User: The target is superoxide dismutase from Viridiplantae.

Target sequence: MATCTASLGSSRTFLRHSFGVSKKYSTPRMRSVGIPRAQFFLKPLPYELDALEPHMSKKTLEFHYGKHHRAYVDNLNKQIENTDFERNTLEEIVKISYNNGNPLAPFNNAGQAWNHDFFWSSLCPGGGGTPEGELLALIERDFGSYEDFEKEFKQAGATQFGAGWVWLVLKDAKLTIVKTPNALTPIIWNYFPLLVVDIWEHAYYLDYQNRRPDYMAIIMENLINWKTVELRLERAKAFINLGKPTIPEL

Starting minibinder: MTQTERDVEDIIIMYLIRVKELGQTFVAMLQGASEEDAEDYLDAYIDAVKAAYEEFVKDIREALS

Here is the predicted structure of the unmutated complex.
């Protein structure tokens, strides 16, 4: 797979429903009767496990996607089983369970599941380079140049204290770099995320050990799926325009 | 080093990272938590650590078989 394709990995999981988490510790849980299936499933990667070689190893994806991401999804499904969350999308669970800064029990697994879905579709084989069109124009407007943006983004990732994520978002019509610790995600602030890079140790340690700056540089140069980021920008702009009060035409 | 030995080493490394990260998550959730919520977070942490250990044992056995 030599060509980057747009991958719009939804933060939402379709065709599934399951359970939310009660504040009350309870055993035993009523397991589903009559319609037993997990509300969310681990979305297929948009590429083969070895497609990001040599930049991100097949072993890294086997652990990162196959173990870490899967665990967040599986644990979330257990937490929400037989709860009011059964009818919520993943994005809704993240926002509801953030609970104005006092997170409910499913928040961590929901945020991590959402962030990882977004992360895999932020990358592609044969990625990197520079964006085009309006995305590039906005990068130039808001950061001065693509080179200045790239430098700032790499530095933000390399300097994030502890585990977390580095993001490009659209915030108040301005492209902005945001860093979030742990499972936090800018959707809880209603920013529009466009790009994310995972900077938890599990994302890079097998290939790069403690050299997070090398990981950031290699991701930016070789793996970013700019076509997907461009489509995310278009969706964000469309949402903003449609969400404004409509002027009656009739 | 044989491929089996390298695979086992990678499994051990990734397990230790996972346990560390589960602990970091638990500590982060405890900040500002009520006593009731902290009990729920502890249960979730314990369950996650147990699941990680079970998977680790399975992975090691598979690498050695």
């Amino acid at each position: 797979m030599a060509t980057c394709t747009a991958s719009l990995g939804s933060s939402r999981t379709f065709l599934r429903h399951s359970f939310g988490v009660s504040k009350k510790y309870s055993t035993p849980r009523m397991r589903s009767v009559g319609i037993p299936r997990a509300q969310f499933f681990l979305k297929p990667l948009p590429y083969e496990l070895d497609a990001l070689e040599p930049h991100m190893s097949k072993k890294t994806l086997e652990f990162h996607y196959g173990k870490h991401h899967r665990a967040y999804v599986d644990n979330l499904n257990k937490q929400i089983e037989n709860t009011d969350f059964e009818r919520n999308t993943l994005e809704e669970i993240v926002k509801i369970s953030y609970n104005n800064g006092n997170p409910l029990a499913p928040f961590n697994n929901a945020g991590q599941a959402w962030n990882h879905d977004f992360f895999w579709s932020s990358l592609c084989p044969g990625g990197g380079g520079t964006p085009e069109g309006e995305l590039l124009a906005l990068i130039e407007r808001d950061f001065g140049s693509y080179e200045d943006f790239e430098k700032e983004f790499k530095q933000a990732g390399a300097t994030q204290f502890g585990a977390g994520w580095v993001w490009l978002v659209l915030k108040d019509a301005k492209l902005t770099i945001v860093k979030t610790p742990n499972a936090l995600t800018p959707i809880i602030w209603n920013y529009f995320p466009l790009l994310v890079v995972d900077i938890w140790e599990h994302a890079y340690y097998l290939d790069y050990q403690n050299r997070r700056p090398d990981y950031m540089a290699i991701i930016m140069e070789n793996l970013i799926n700019w076509k997907t980021v461009e489509l995310r920008l278009e969706r964000a702009k469309a949402f903003i325009n449609l969400g404004k009060p409509t002027i009656p035409e009739l | 080093m044989t491929q089996t030995e390298r695979d086992v080493e990678d499994i051990i490394i990734m397990y230790l990272i996972r346990v560390k990260e589960l602990g970091q998550t638990f500590v982060a959730m405890l900040q500002g938590a009520s006593e009731e919520d902290a009990e729920d977070y502890l249960d979730a942490y314990i369950d996650a650590v147990k699941a990680a250990y079970e998977e680790f044992v399975k992975d090691i056995r598979e690498a050695l078989s």

However plausible, the structures and binding effects here are all computed, not measured.

Binder E21, on helix 1, lies against target W200 and H202, hydrogen-bonding to the H202 side chain and the backbone of E201 and H202. Is complex formation favoured or disfavoured by E21A?

Reply: Strongly disfavoured, in the prediction. No reliable bound arrangement emerges, probably because alanine cannot supply the hydrogen bonds that anchor the helix. The starting design remains the incumbent.

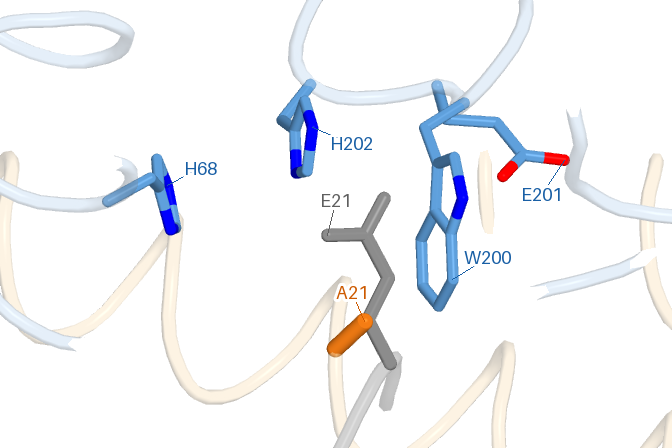
E21A beside target W200, E201 and H202, with the old side chain gray, the new one orange and target residues blue. Here and below, any dashes link polar atoms that lie close in one sampled model; the description keeps to bonds found in a majority of the models.

User: Binder D7 forms a salt bridge with target K59, I13 touches Y205 and L206, I17 touches E201, H202 and Y205, and A28 grazes N182. Which binds more tightly, the D7Q, I13Y, I17N, A28Q variant or the incumbent?

Reply: The incumbent, by a wide predicted margin. The variant cannot be placed with confidence. Losing a charge pair and nonpolar packing may contribute, but no single edit can be blamed.

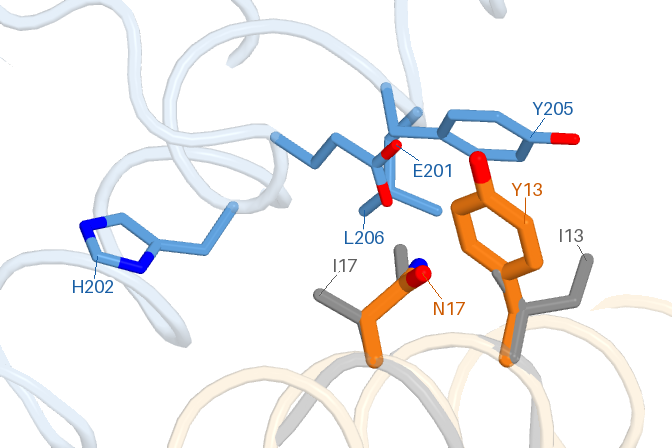
I17N and I13Y laid onto the incumbent's pose, near target E201, H202, Y205 and L206.

User: Binder R6 has no stable partner, A28 and E36 just reach target N182 and K24 respectively, and E55 forms a salt bridge with target K67. Is binding better after R6I, A28M, E36F and E55P?

Reply: No, it is predicted to be worse. M28 settles against target N182, but I6 and F36 hold nothing and P55 only brushes K67. Proline removes that salt bridge and may distort helix 2, though its effect is not isolated.

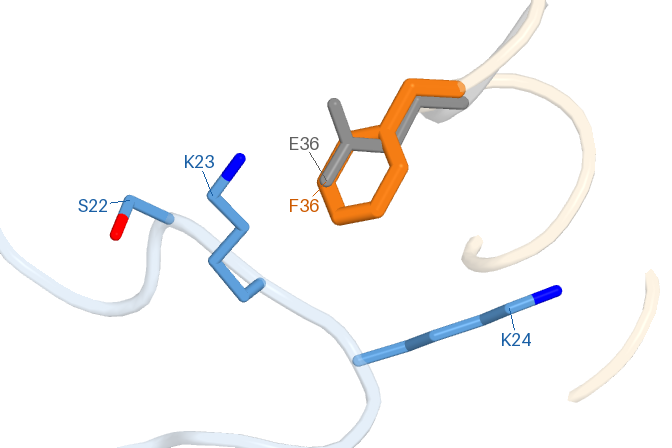
E36F near target S22, K23 and K24.

User: Binder M14, on helix 1, nestles against target F63, H202 and L206. Does M14K favour or disfavour the complex?

Reply: It heavily disfavours the modelled complex, leaving no convincing placement. Burying a charge in this largely nonpolar patch is probably costly.

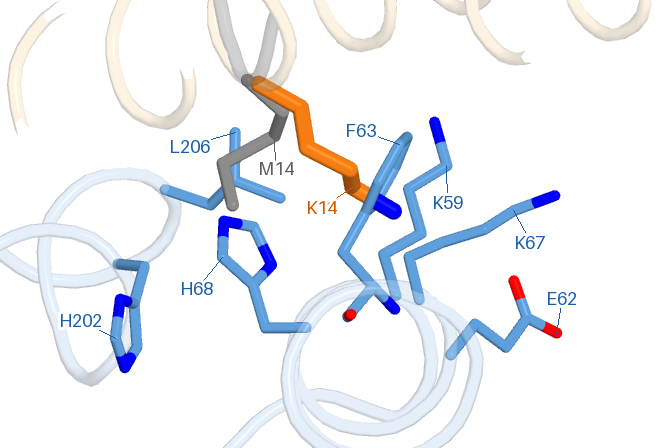
M14K laid onto the incumbent's pose, near target F63, H202 and L206.

User: Binder D37, on helix 2, makes no lasting target contact. Compare the D37E variant with the incumbent: which binds more tightly?

Reply: Neither; the predictions look equivalent. E37 also finds no partner, so the longer acid seems to add nothing, and the incumbent stays.

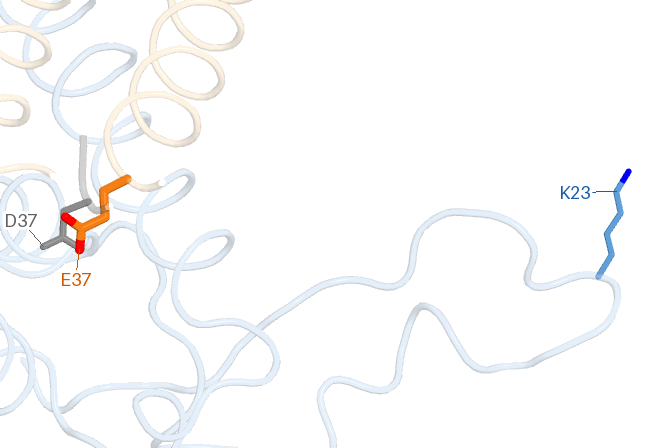
D37E near target K23.

User: Binder M29, late in helix 1, rests on target P103. Is binding better after M29V, or not?

Reply: Not better; predicted binding is about the same. V29 loses its hold on the target, and binder T25 leaves target N108, suggesting that these contacts contribute little here. M29 stays.

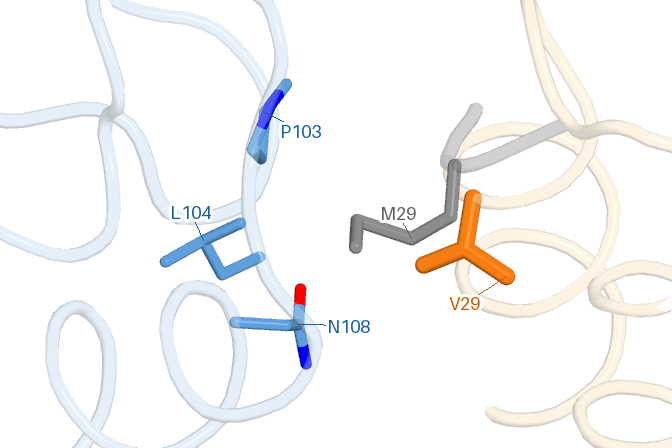
M29V near target P103, L104 and N108.

User: Binder M14 touches target F63, H202 and L206, T25 touches N108, M29 touches P103, and D37 is free. Is complex formation favoured by M14Y, T25L, M29Y and D37W together?

Reply: Disfavoured, as modelled. Y14 meets target F63, K67 and H68, L25 meets N108 and W200, and W37 reaches L104. Y29 lies against target P103, F107 and N108, hydrogen-bonding to N108 and the A105 backbone. However, binder D10 loses target L206 and I11 loses F63. The added bulk may unseat the early part of helix 1, outweighing the new contacts.

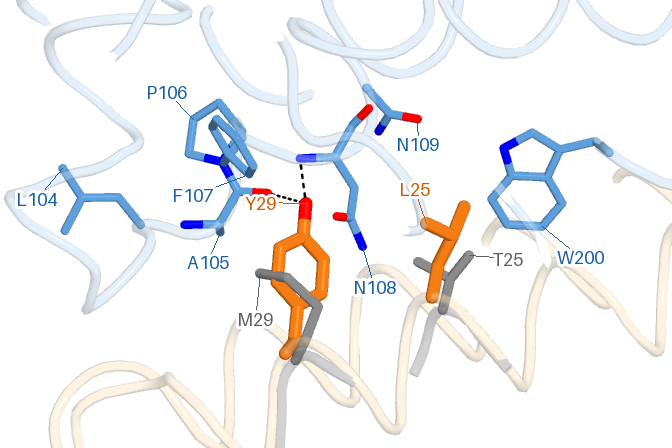
M29Y and T25L among target A105, F107, N108 and W200.

User: Binder R6, early in helix 1, has no consistent target contact. Which binds more tightly, the R6T variant or the incumbent?

Reply: Neither, by prediction. T6 is likewise unengaged, which suggests that the position lies outside the interface. The edit is not kept.

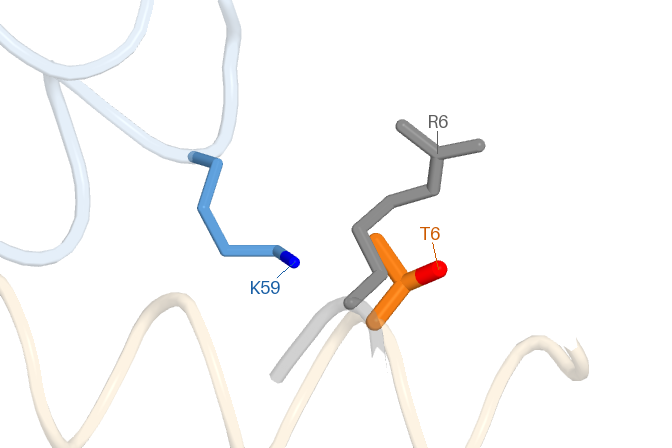
R6T near target K59.

User: Binder I17, midway along helix 1, sits against target E201, H202 and Y205. Is binding better after I17V?

Reply: Not better; computed binding is essentially unchanged. V17 keeps the same partners, although binder T25 slips off target N108. A smaller branched nonpolar residue apparently suffices, but I17 stays.

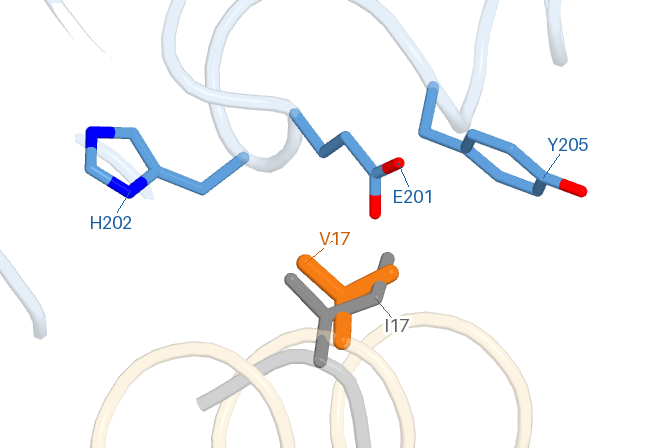
I17V against target E201, H202 and Y205.

User: Starting again from I17 and those partners, is complex formation favoured or disfavoured by I17Y?

Reply: Sharply disfavoured, the prediction says. Y17 keeps target E201 and Y205 but loses H202, and binder E21 loses its hydrogen bond to the H202 backbone. Binder D10 gains target F63. The ring seems too large, disturbing the neighbouring anchor.

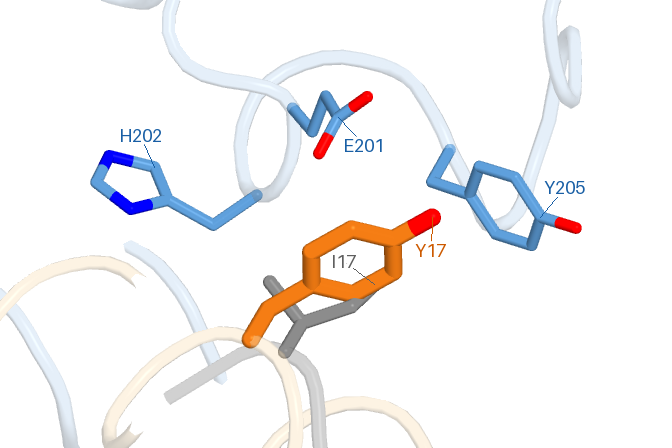
I17Y beside target E201, H202 and Y205.

User: Binder I17 and E21 grip the target around H202, T25 touches target N108, and A28 skims N182. Which binds more tightly, the I17E, E21L, T25Y, A28Y variant or the incumbent?

Reply: The incumbent is expected to, by far. The variant docks differently: E17 has no partner, L21 meets target H68 and H202, and both tyrosines move to the target's F63 and L206 patch. Losing the E21 hydrogen bonds plausibly permits the shift, though the edits act together.

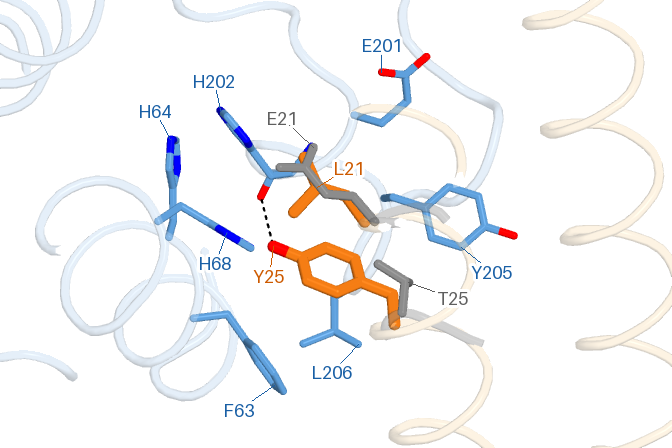
T25Y and E21L near target F63, H68, H202 and L206, with the old binder laid onto the new pose.

User: Binder T25, a helical turn beyond E21, leans on target N108. Is binding better after T25N, or not?

Reply: Not better; it is modelled as about equal. N25 keeps that contact and adds a hydrogen bond to N108, which may only repay the cost of shedding water. The starting design is still the incumbent.

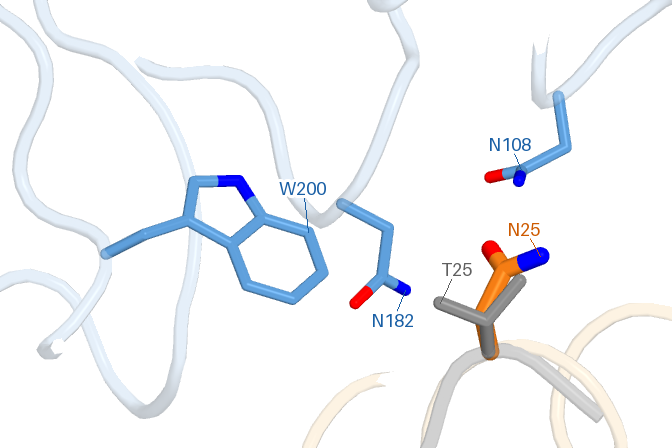
T25N near target N108, N182 and W200.

User: With binder T25 still against target N108, does T25S favour or disfavour the complex?

Reply: It favours the predicted complex, and this variant becomes the incumbent. S25 only grazes target N108 and W200, so the contacts do not explain the gain. Removing threonine's branch may ease the fit.

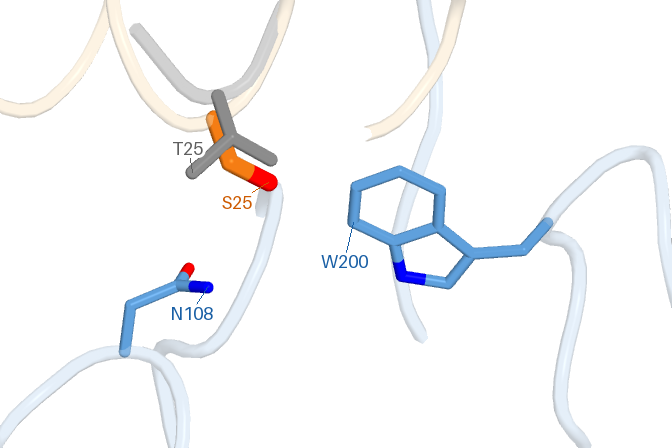
T25S near target N108 and W200.

User: Binder L22, on helix 1, has no regular target partner. Which binds more tightly, the L22Q variant or the new incumbent?

Reply: Neither; they are computed to be comparable. Q22 also lacks a partner, and binder M29 gains target A105 and N108 without evident benefit. The incumbent stands.

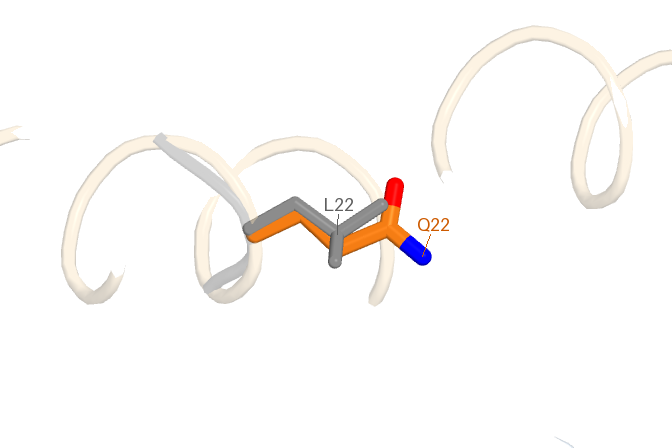
L22Q, with no target residue close enough to draw.

User: In the incumbent, R18 on helix 1 lies against target H68 and hydrogen-bonds to Y72. Is binding better after R18F?

Reply: Better, yes, in the prediction, and R18F is carried forward with T25S. F18 covers target H68, A71 and Y72, while binder M14 loses a contact with H68. This ring-lined surface probably suits an aromatic side chain more than a flexible, charged one.

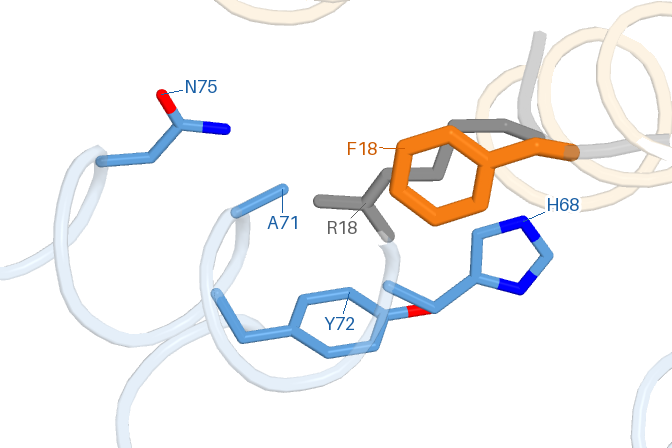
R18F beside target H68, A71 and Y72.

User: Binder M14 contacts target F63, H202 and L206, while L22, G32 at the end of helix 1 and A33 in the loop make no firm contact. Is complex formation favoured or disfavoured by M14S, L22Q, G32A and A33G?

Reply: Favoured, as computed, and all are kept. S14 retains only target F63, Q22 hydrogen-bonds to Y72, A32 rests on P103, and G33 brushes N102 and P103. The backbone of binder S34 now bonds to target N102, I13 gains L206 and M29 gains N108, while E55 loses its packing against K67. A better-seated loop may help, but no edit earns sole credit, and L22Q alone is neutral in the earlier background.

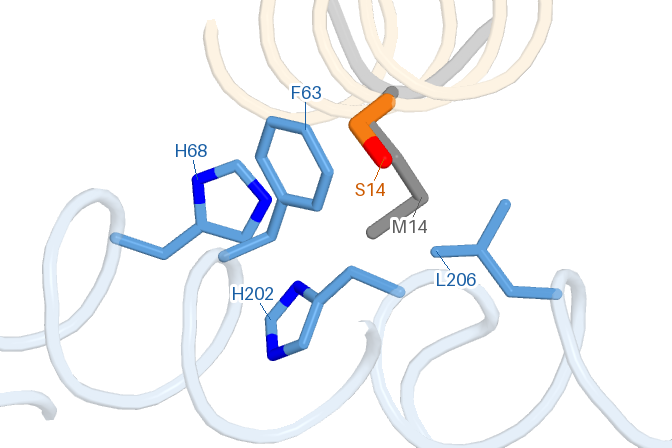
M14S near target F63, H68, H202 and L206.

User: Which design is best overall, and what does this target want?

Reply: The incumbent, carrying M14S, R18F, L22Q, T25S, G32A and A33G, is predicted to bind far better than the start.

Its sequence: MTQTERDVEDIIISYLIFVKEQGQSFVAMLQAGSEEDAEDYLDAYIDAVKAAYEEFVKDIREALS

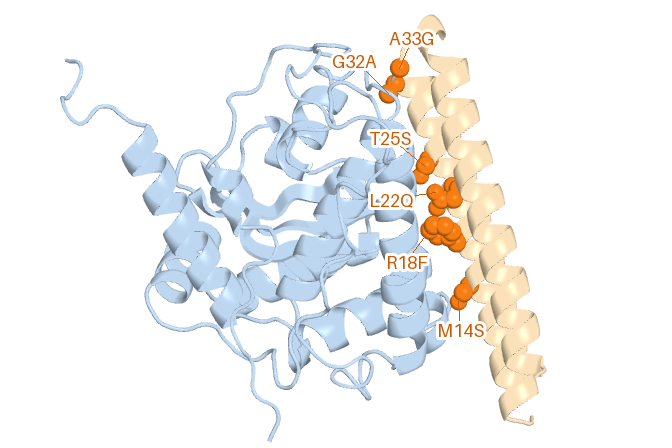
The final complex, with the target pale blue, the binder pale orange and side chains that differ from the start as orange spheres.

The predictions favour an interface carried by binder helix 1. They call for glutamate at 21 to hydrogen-bond with target E201 and H202, a compact nonpolar residue such as isoleucine or valine at 17, phenylalanine at 18 against target H68, A71 and Y72, and a small serine at 25 beside N108. Position 14 accepts methionine or, with its accompanying edits, serine.

Around this core, binder residues 29 to 34 and Y41 meet the target stretch from N102 to N108. Binder D7 and D10 pair with target K59, K20 with E201, D37 with K24, and E55 and D59 with K67, although no variant isolates these salt bridges.

The predictions argue against removing the acid at binder 21, placing lysine at 14 or tyrosine at 17, and, less certainly, putting proline in helix 2 or adding several bulky residues at once.